# Antibody variants against a resolvase HTH domain-containing protein

The target is a resolvase HTH domain-containing protein from Eubacterium.

Target sequence (residues unprefixed): MDPYEQIRLLEDQLQTKKEYISKLEAQLEAQNSRGAGRKRKLNSKDIELIKSYRAKGCTYAEIAENFGLSVGSVYNYCNH

Starting antibody Fv (heavy chain H: and light chain L:, each numbered sequentially): VH: QVQLVQSGAEVKKPGASVKVSCKASGYDFSFHAMNWVRQAPGQGLEWMGWINVLLEKIDYAQKVQGRVTMTADTSTSTAYMDLRSLRSDDTAVYYCARSNPRTIRGAMDVWGQGTTVTVSS VL: DIVMTQTPLSLSVTPGQPASISCKSSQSLVDSEGDTYLYWYLQKPGQPPQLLIYEVSNRFSGVPDRFSGSGSGTDFTLKISRVEAEDVGIYYCMQNLQSPYTFGQGTKVEIK

Computed backbone of the complex, before any changes:
Amino acid sequence: MDPYEQIRLLEDQLQTKKEYISKLEAQLEAQNSRGAGRKRKLNSKDIELIKSYRAKGCTYAEIAENFGLSVGSVYNYCNH
Amino acid sequence: QVQLVQSGAEVKKPGASVKVSCKASGYDFSFHAMNWVRQAPGQGLEWMGWINVLLEKIDYAQKVQGRVTMTADTSTSTAYMDLRSLRSDDTAVYYCARSNPRTIRGAMDVWGQGTTVTVSS
Amino acid sequence: DIVMTQTPLSLSVTPGQPASISCKSSQSLVDSEGDTYLYWYLQKPGQPPQLLIYEVSNRFSGVPDRFSGSGSGTDFTLKISRVEAEDVGIYYCMQNLQSPYTFGQGTKVEIK
């Protein structure tokens, strides 16, 4: 096989793999953002409500389930 | 699965009181607010207020403030609306409606079947 | 109190034809963060109200896509692209930006 043809073939394969990796990274980021498919923009009133439930002793998991959010998101809203 | 079942129809005289119950099932009762909405015959909907027992918060519509008490019993998952000093214009169907915590900004996503209260002399 | 005004109060629609309901509020339903507190309910004959649209344009779970909401500020519209027999009832807009929560007068939709 001509070495320059092999280089072009490998470059095409590399580009395809880069595109596939990009797609997988976007999917993984969407999965790691629990509630991405349940996204509603939270405003300050929503965050204050989340904090109010936390202050009454609800766990992050209980709040997350009832709000349709990830536990990590609830933790962040309560602590940042 | 989420259900709100209300107490039966009531007939009352002016000056009496009525207490309507709303039994919830299929969801985390303490984690949601319960609204009360009434509808006079042939008329539109009138919001009366809401209660959130866990947060210890209540909001009454000013028109009925002083005559209404909203309570809840978490052990039985039952909300109550007590309306006092009844007048003929309190004749209505009374609905309970829960607020979804995801849209707690007052979206009422599940409603009871309604309780007819008739006030007549 | 925020007054909600619906027009028309009654609609008679040939099956399969579109319907459009206007709701106007006496003041803006937009908060300081840009969120809008406008909802649509349907009360079918002999039934309690049911949620159709939340926050102007979001269809509630199980609501067919022939229902759409739009608008901003004080002017809102509910559209039914093709009215079906099951869509008969009274449609209410509602605001909960501030207490008391208030409803429009209702729009009765009937089939011709």

All structures and binding changes described here are computational predictions, not experimental observations.

## The first heavy-chain loop

H:Phe31 lies against target Tyr53, Cys58, Glu62, Ile63 and Asn66, and its backbone hydrogen-bonds to Tyr53. What is the expected binding outcome of H:F31S?

Probably weaker binding than the starting design, which remains the running best. The variant cannot be placed reliably on the target, so its contacts are unknown, but serine is presumably too small to replace the ring.

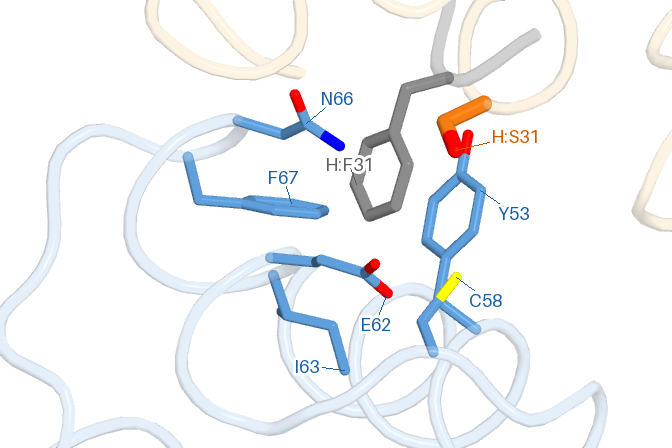
H:F31S, with the old side chain gray, the new one orange, and target Tyr53, Cys58, Glu62, Ile63, Asn66 and Phe67 blue. Only one of the repeated predictions is pictured each time, with dashes for its possible hydrogen bonds; the text counts only contacts that most of the models share.

H:Ser30 has no consistent contact with the target. Following H:S30R, how does the binder compare with the running best?

It is predicted to bind better, and the substitution is carried forward. H:Arg30 forms a salt bridge with Glu62 and its backbone hydrogen-bonds to Tyr53. These gains apparently outweigh a lost hydrogen bond between H:Asp28 and Asn66.

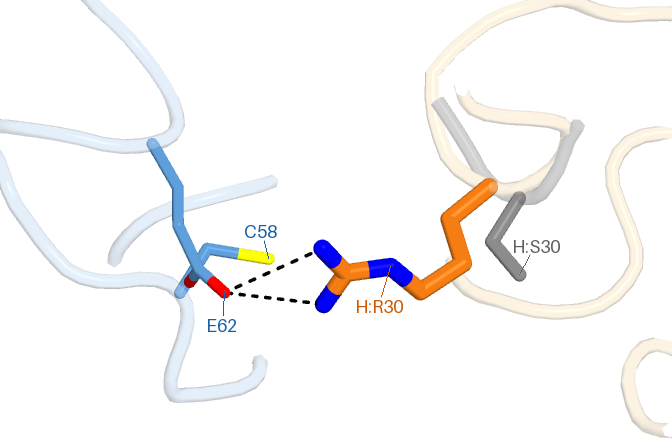
H:S30R beside target Cys58 and Glu62.

Suppose H:R30W puts tryptophan in place of this arginine, which engages Glu62 and Tyr53. Would that be an upgrade for binding?

No, a predicted downgrade. Tryptophan only grazes Tyr53. H:Asp28 and H:His32 gain hydrogen bonds to Asn66, though the aspartate also approaches the similarly charged Glu65. Losing the salt bridge is the likely cost.

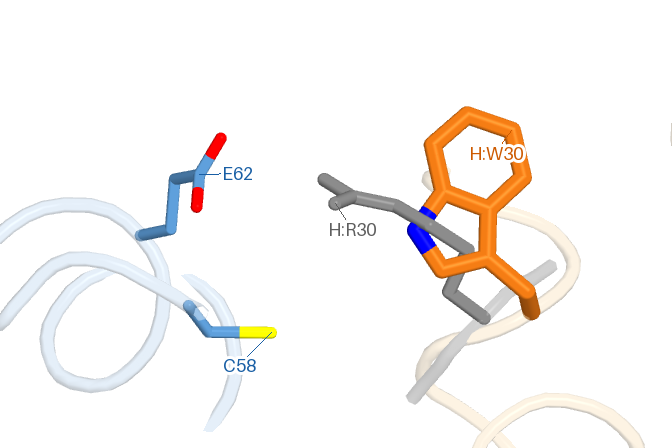
H:R30W beside target Cys58 and Glu62.

## Around target Ser44 and Tyr53

L:Glu33 rests against target Ser44, hydrogen-bonding to its backbone and side chain. What is the expected outcome of L:E33N?

Probably diminished binding. Asparagine keeps a hydrogen bond to Ser44 and touches Asn43, but misses the Ser44 backbone. A longer, negatively charged side chain may better suit this spot at the start of a helix.

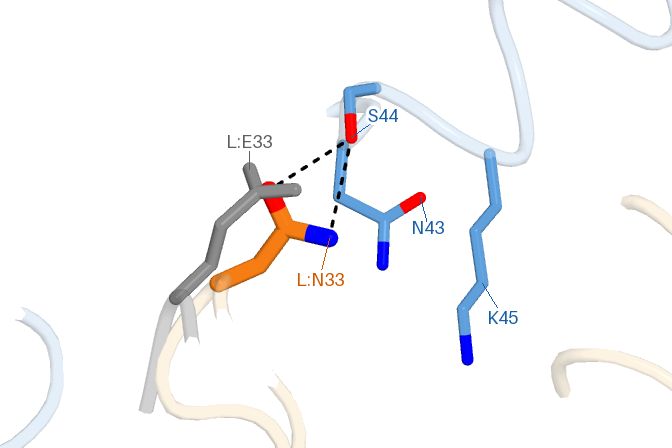
L:E33N with target Asn43, Ser44 and Lys45.

H:Leu55, in the second heavy-chain loop, sits against the helical target residues Ser52 and Tyr53. After H:L55I, how does the binder compare with the running best?

It is predicted to bind worse. Isoleucine touches the same residues, and H:Asp28 gains contact with Asn66, so the contacts do not explain the drop. Branching nearer the backbone may fit less comfortably.

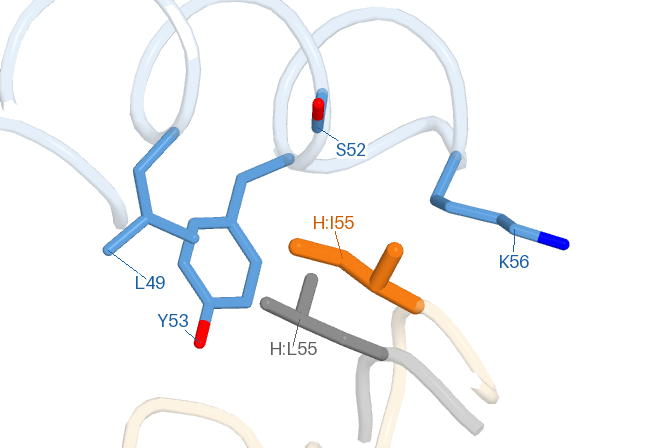
H:L55I with target Leu49, Ser52, Tyr53 and Lys56.

Next door, H:Glu56 forms a salt bridge with target Lys56. Would swapping in H:E56Q be an upgrade?

No, the prediction is more of a wash, and glutamate stays. Glutamine hydrogen-bonds to the same lysine, suggesting that a neutral polar partner suffices.

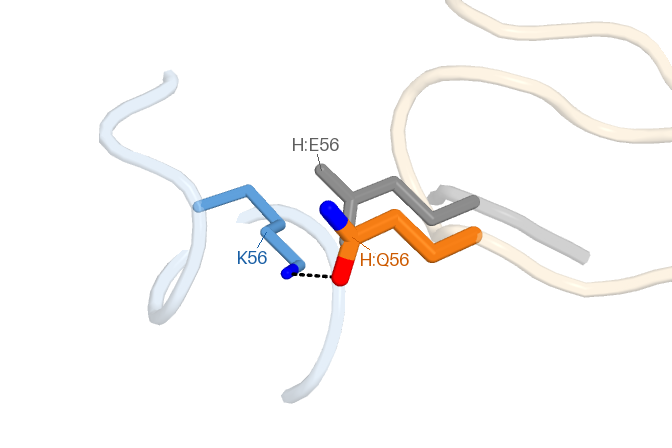
H:E56Q beside target Lys56.

Back at H:Arg30, the contacts are a salt bridge to Glu62 and a backbone hydrogen bond to Tyr53. What outcome is expected from H:R30Y?

Probably weaker binding. Tyrosine only brushes Tyr53 and Glu62, although H:Asp28 again meets Asn66 and hydrogen-bonds to it. As with tryptophan, aromatic bulk seems a poor replacement for the charge pair.

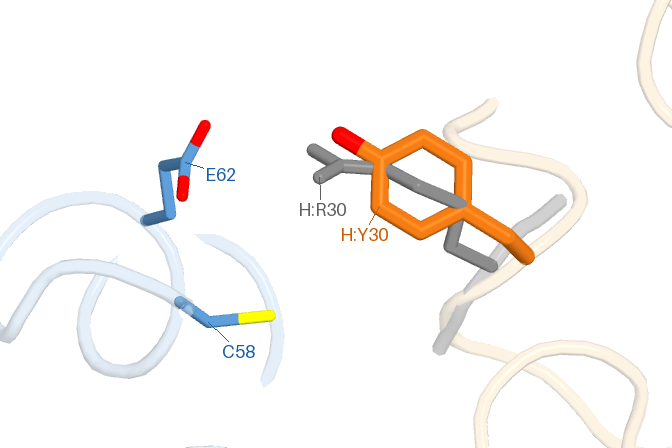
H:R30Y beside target Cys58 and Glu62.

## The light-chain loops and the second heavy-chain loop

L:Ser61, in the second light-chain loop, makes no lasting target contact. Following L:S61H, how does the binder compare with the running best?

It is predicted to bind comparably, and serine is retained. Histidine finds no partner either, probably because this position lies away from the interface.

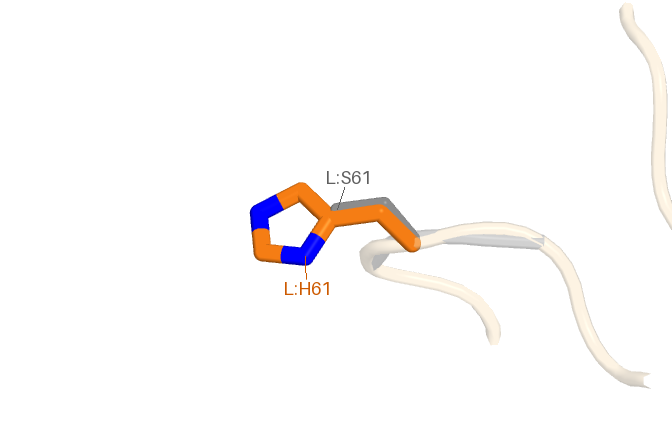
L:S61H, with no target residue near enough to be drawn.

Suppose H:L55H replaces the leucine lying against Ser52 and Tyr53. Would that be an upgrade?

No, a large predicted downgrade. Histidine touches Ser52, Tyr53 and Lys56 and hydrogen-bonds to Ser52, while L:Glu55 adds packing against Arg40. However, H:Asn52 loses its hydrogen bond to Tyr53, and H:Glu56 its salt bridge. Since H:E56Q gives up that bridge without evident cost, the likelier problem is a polar ring disturbing the fit around Tyr53.

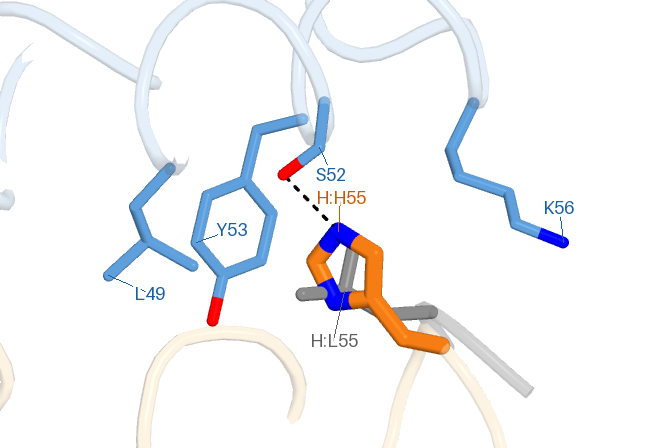
H:L55H with target Leu49, Ser52, Tyr53 and Lys56.

L:Asp31, in the first light-chain loop, makes only glancing contact with Asn43 and Lys45. What is the expected outcome of L:D31K?

Probably diminished binding. The new lysine has no stable target contact, though H:Asp28 now touches Asn66 and L:Glu33 touches Asn43. Reversing the charge near target Lys45 plausibly turns attraction into repulsion.

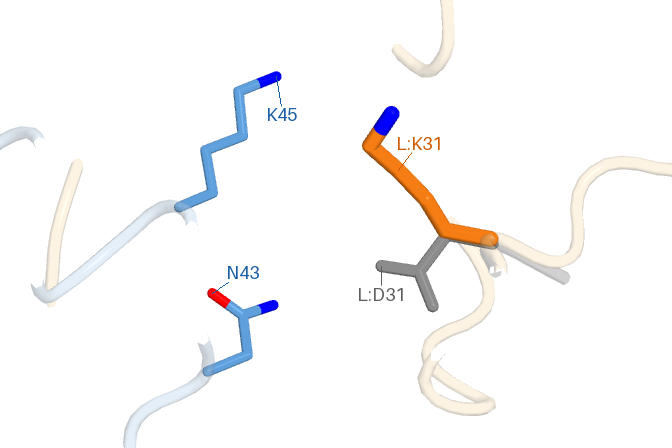
L:D31K with target Asn43 and Lys45.

## The third heavy-chain loop and the surface from Tyr53 to Phe67

H:Arg105 contacts Asn43 and forms a salt bridge with Asp46, while lying near the positively charged Arg40. Following H:R105Y, how does the binder compare with the running best?

It is predicted to bind better and becomes the running best. Tyrosine itself holds no persistent contact, but the binder shifts on the target. H:Thr103 now hydrogen-bonds to Asp46 through backbone and side chain, and L:Asp31 hydrogen-bonds to Asn43. The gain may come from this rearrangement and from relieving repulsion with Arg40.

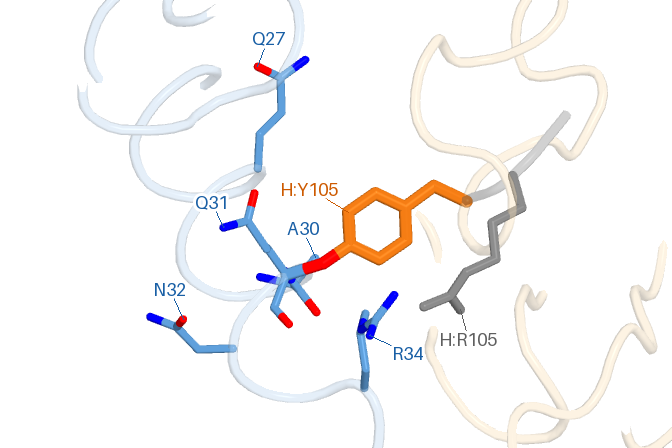
H:R105Y with target Gln27, Ala30, Gln31, Asn32 and Arg34.

H:Leu54 now touches Tyr53 and Lys56, while H:Pro101 rests on Phe67. Would swapping in H:L54F + H:P101I be an upgrade?

Yes, a predicted upgrade, and both substitutions are carried forward. H:Phe54 keeps the leucine's contacts and also reaches Cys58. H:Ile101 meets Asn66 as well as Phe67, while H:Arg102 loses its packing against Phe67. Fuller nonpolar coverage probably helps, but this variant alone cannot apportion the credit.

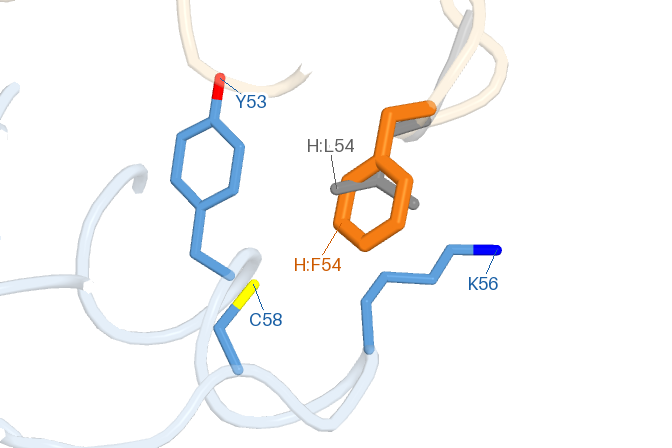
H:L54F with target Tyr53, Lys56 and Cys58.

H:Phe31 still nestles among Tyr53, Cys58, Glu62, Ile63 and Asn66. What is the expected outcome of H:F31H?

Probably greatly diminished binding. Histidine keeps the backbone hydrogen bond and packing with Tyr53, and both it and H:Asp28 hydrogen-bond to Asn66. Contact with Cys58, Glu62 and Ile63 disappears, suggesting that polar bonds cannot replace the larger hydrophobic ring.

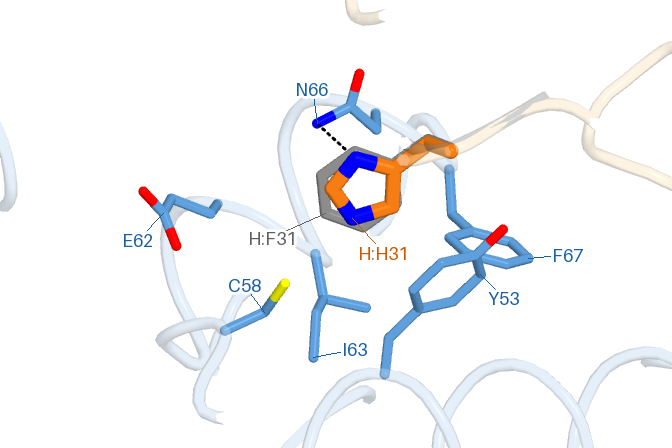
H:F31H with target Tyr53, Cys58, Glu62, Ile63, Asn66 and Phe67.

H:F31N + L:D35L replaces that same phenylalanine along with L:Asp35, which forms a salt bridge with Arg40 and a hydrogen bond with Asn43. How does this variant compare with the running best?

It is predicted to bind far worse. H:Asn31 hydrogen-bonds to Asn66 and, through its backbone, to Tyr53, but retains packing only with Asn66. L:Leu35 merely rests against Asn43. The binder shifts, H:Arg102 regains its packing with Phe67, and H:Thr103 replaces L:Asp31 in bonding to Asn43. Lost ring packing and lost polar contacts could both contribute, and their effects cannot be separated here.

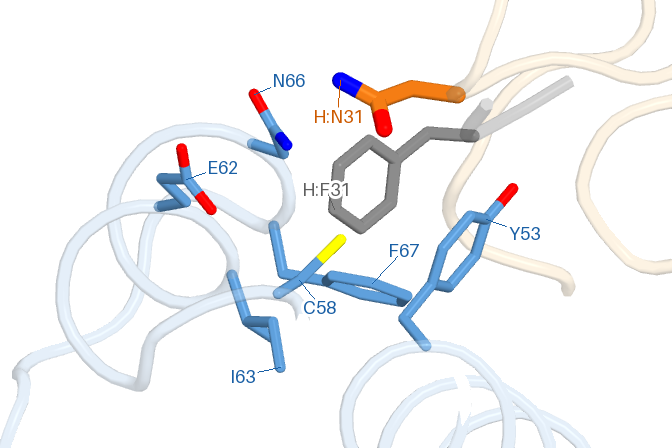
H:F31N with target Tyr53, Cys58, Glu62, Ile63, Asn66 and Phe67.

Suppose H:I101P restores proline where isoleucine touches Asn66 and Phe67. Would that be an upgrade?

No, it is predicted to be a wash, so isoleucine stays. Proline touches only Phe67, and H:Arg102 settles back against that ring, perhaps compensating. This points to H:L54F as the main source of the earlier pair's gain.

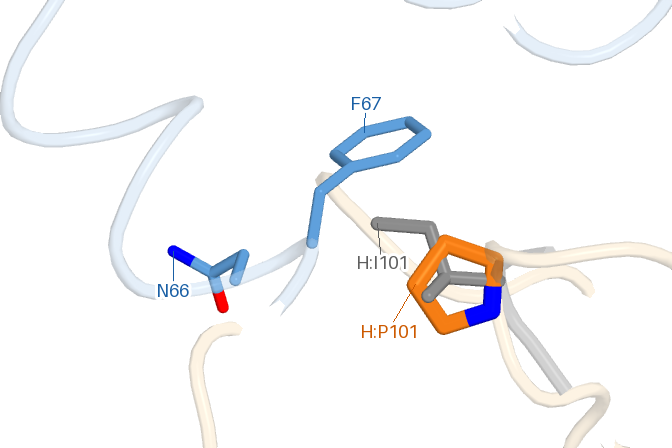
H:I101P beside target Asn66 and Phe67.

## The whole interface

The best design overall carries H:S30R + H:L54F + H:P101I + H:R105Y. It is predicted to bind far better than the starting design, with a confidently modelled interface.

Its sequence: VH: QVQLVQSGAEVKKPGASVKVSCKASGYDFRFHAMNWVRQAPGQGLEWMGWINVFLEKIDYAQKVQGRVTMTADTSTSTAYMDLRSLRSDDTAVYYCARSNIRTIYGAMDVWGQGTTVTVSS VL: DIVMTQTPLSLSVTPGQPASISCKSSQSLVDSEGDTYLYWYLQKPGQPPQLLIYEVSNRFSGVPDRFSGSGSGTDFTLKISRVEAEDVGIYYCMQNLQSPYTFGQGTKVEIK

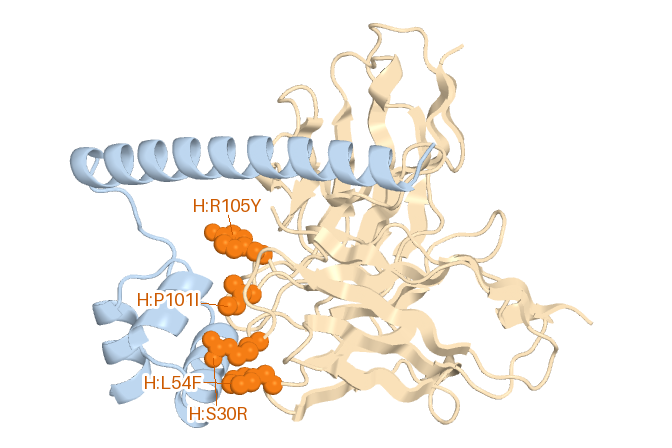
The final complex, with the target pale blue, the binder pale orange and side chains that differ from the start as orange spheres.

The predictions favor hydrophobic packing around target Tyr53, supplied by H:Phe31, H:Phe54 and H:Leu55, with H:Asn52 adding a hydrogen bond. Beside this patch, they favor the long, positive H:Arg30 opposite Glu62. There is more latitude at H:Glu56, where glutamine serves comparably, and at H:Ile101, where proline does.

Around target Arg40, Asn43, Ser44 and Lys45, the predictions favor an acidic, hydrogen-bonding light-chain surface. L:Asp31 and L:Glu33 are supported by single substitutions, while the case for L:Asp35, L:Tyr37 and L:Glu55 rests mainly on modelled contacts. Nearby, H:Thr103 engages Asp46 once the neutral H:Tyr105 replaces arginine.

They disfavor small or polar replacements for H:Phe31, aromatic replacements for H:Arg30, isoleucine or histidine in place of H:Leu55, the shorter, neutral asparagine in place of L:Glu33, and positive charge close to target Arg40 or Lys45.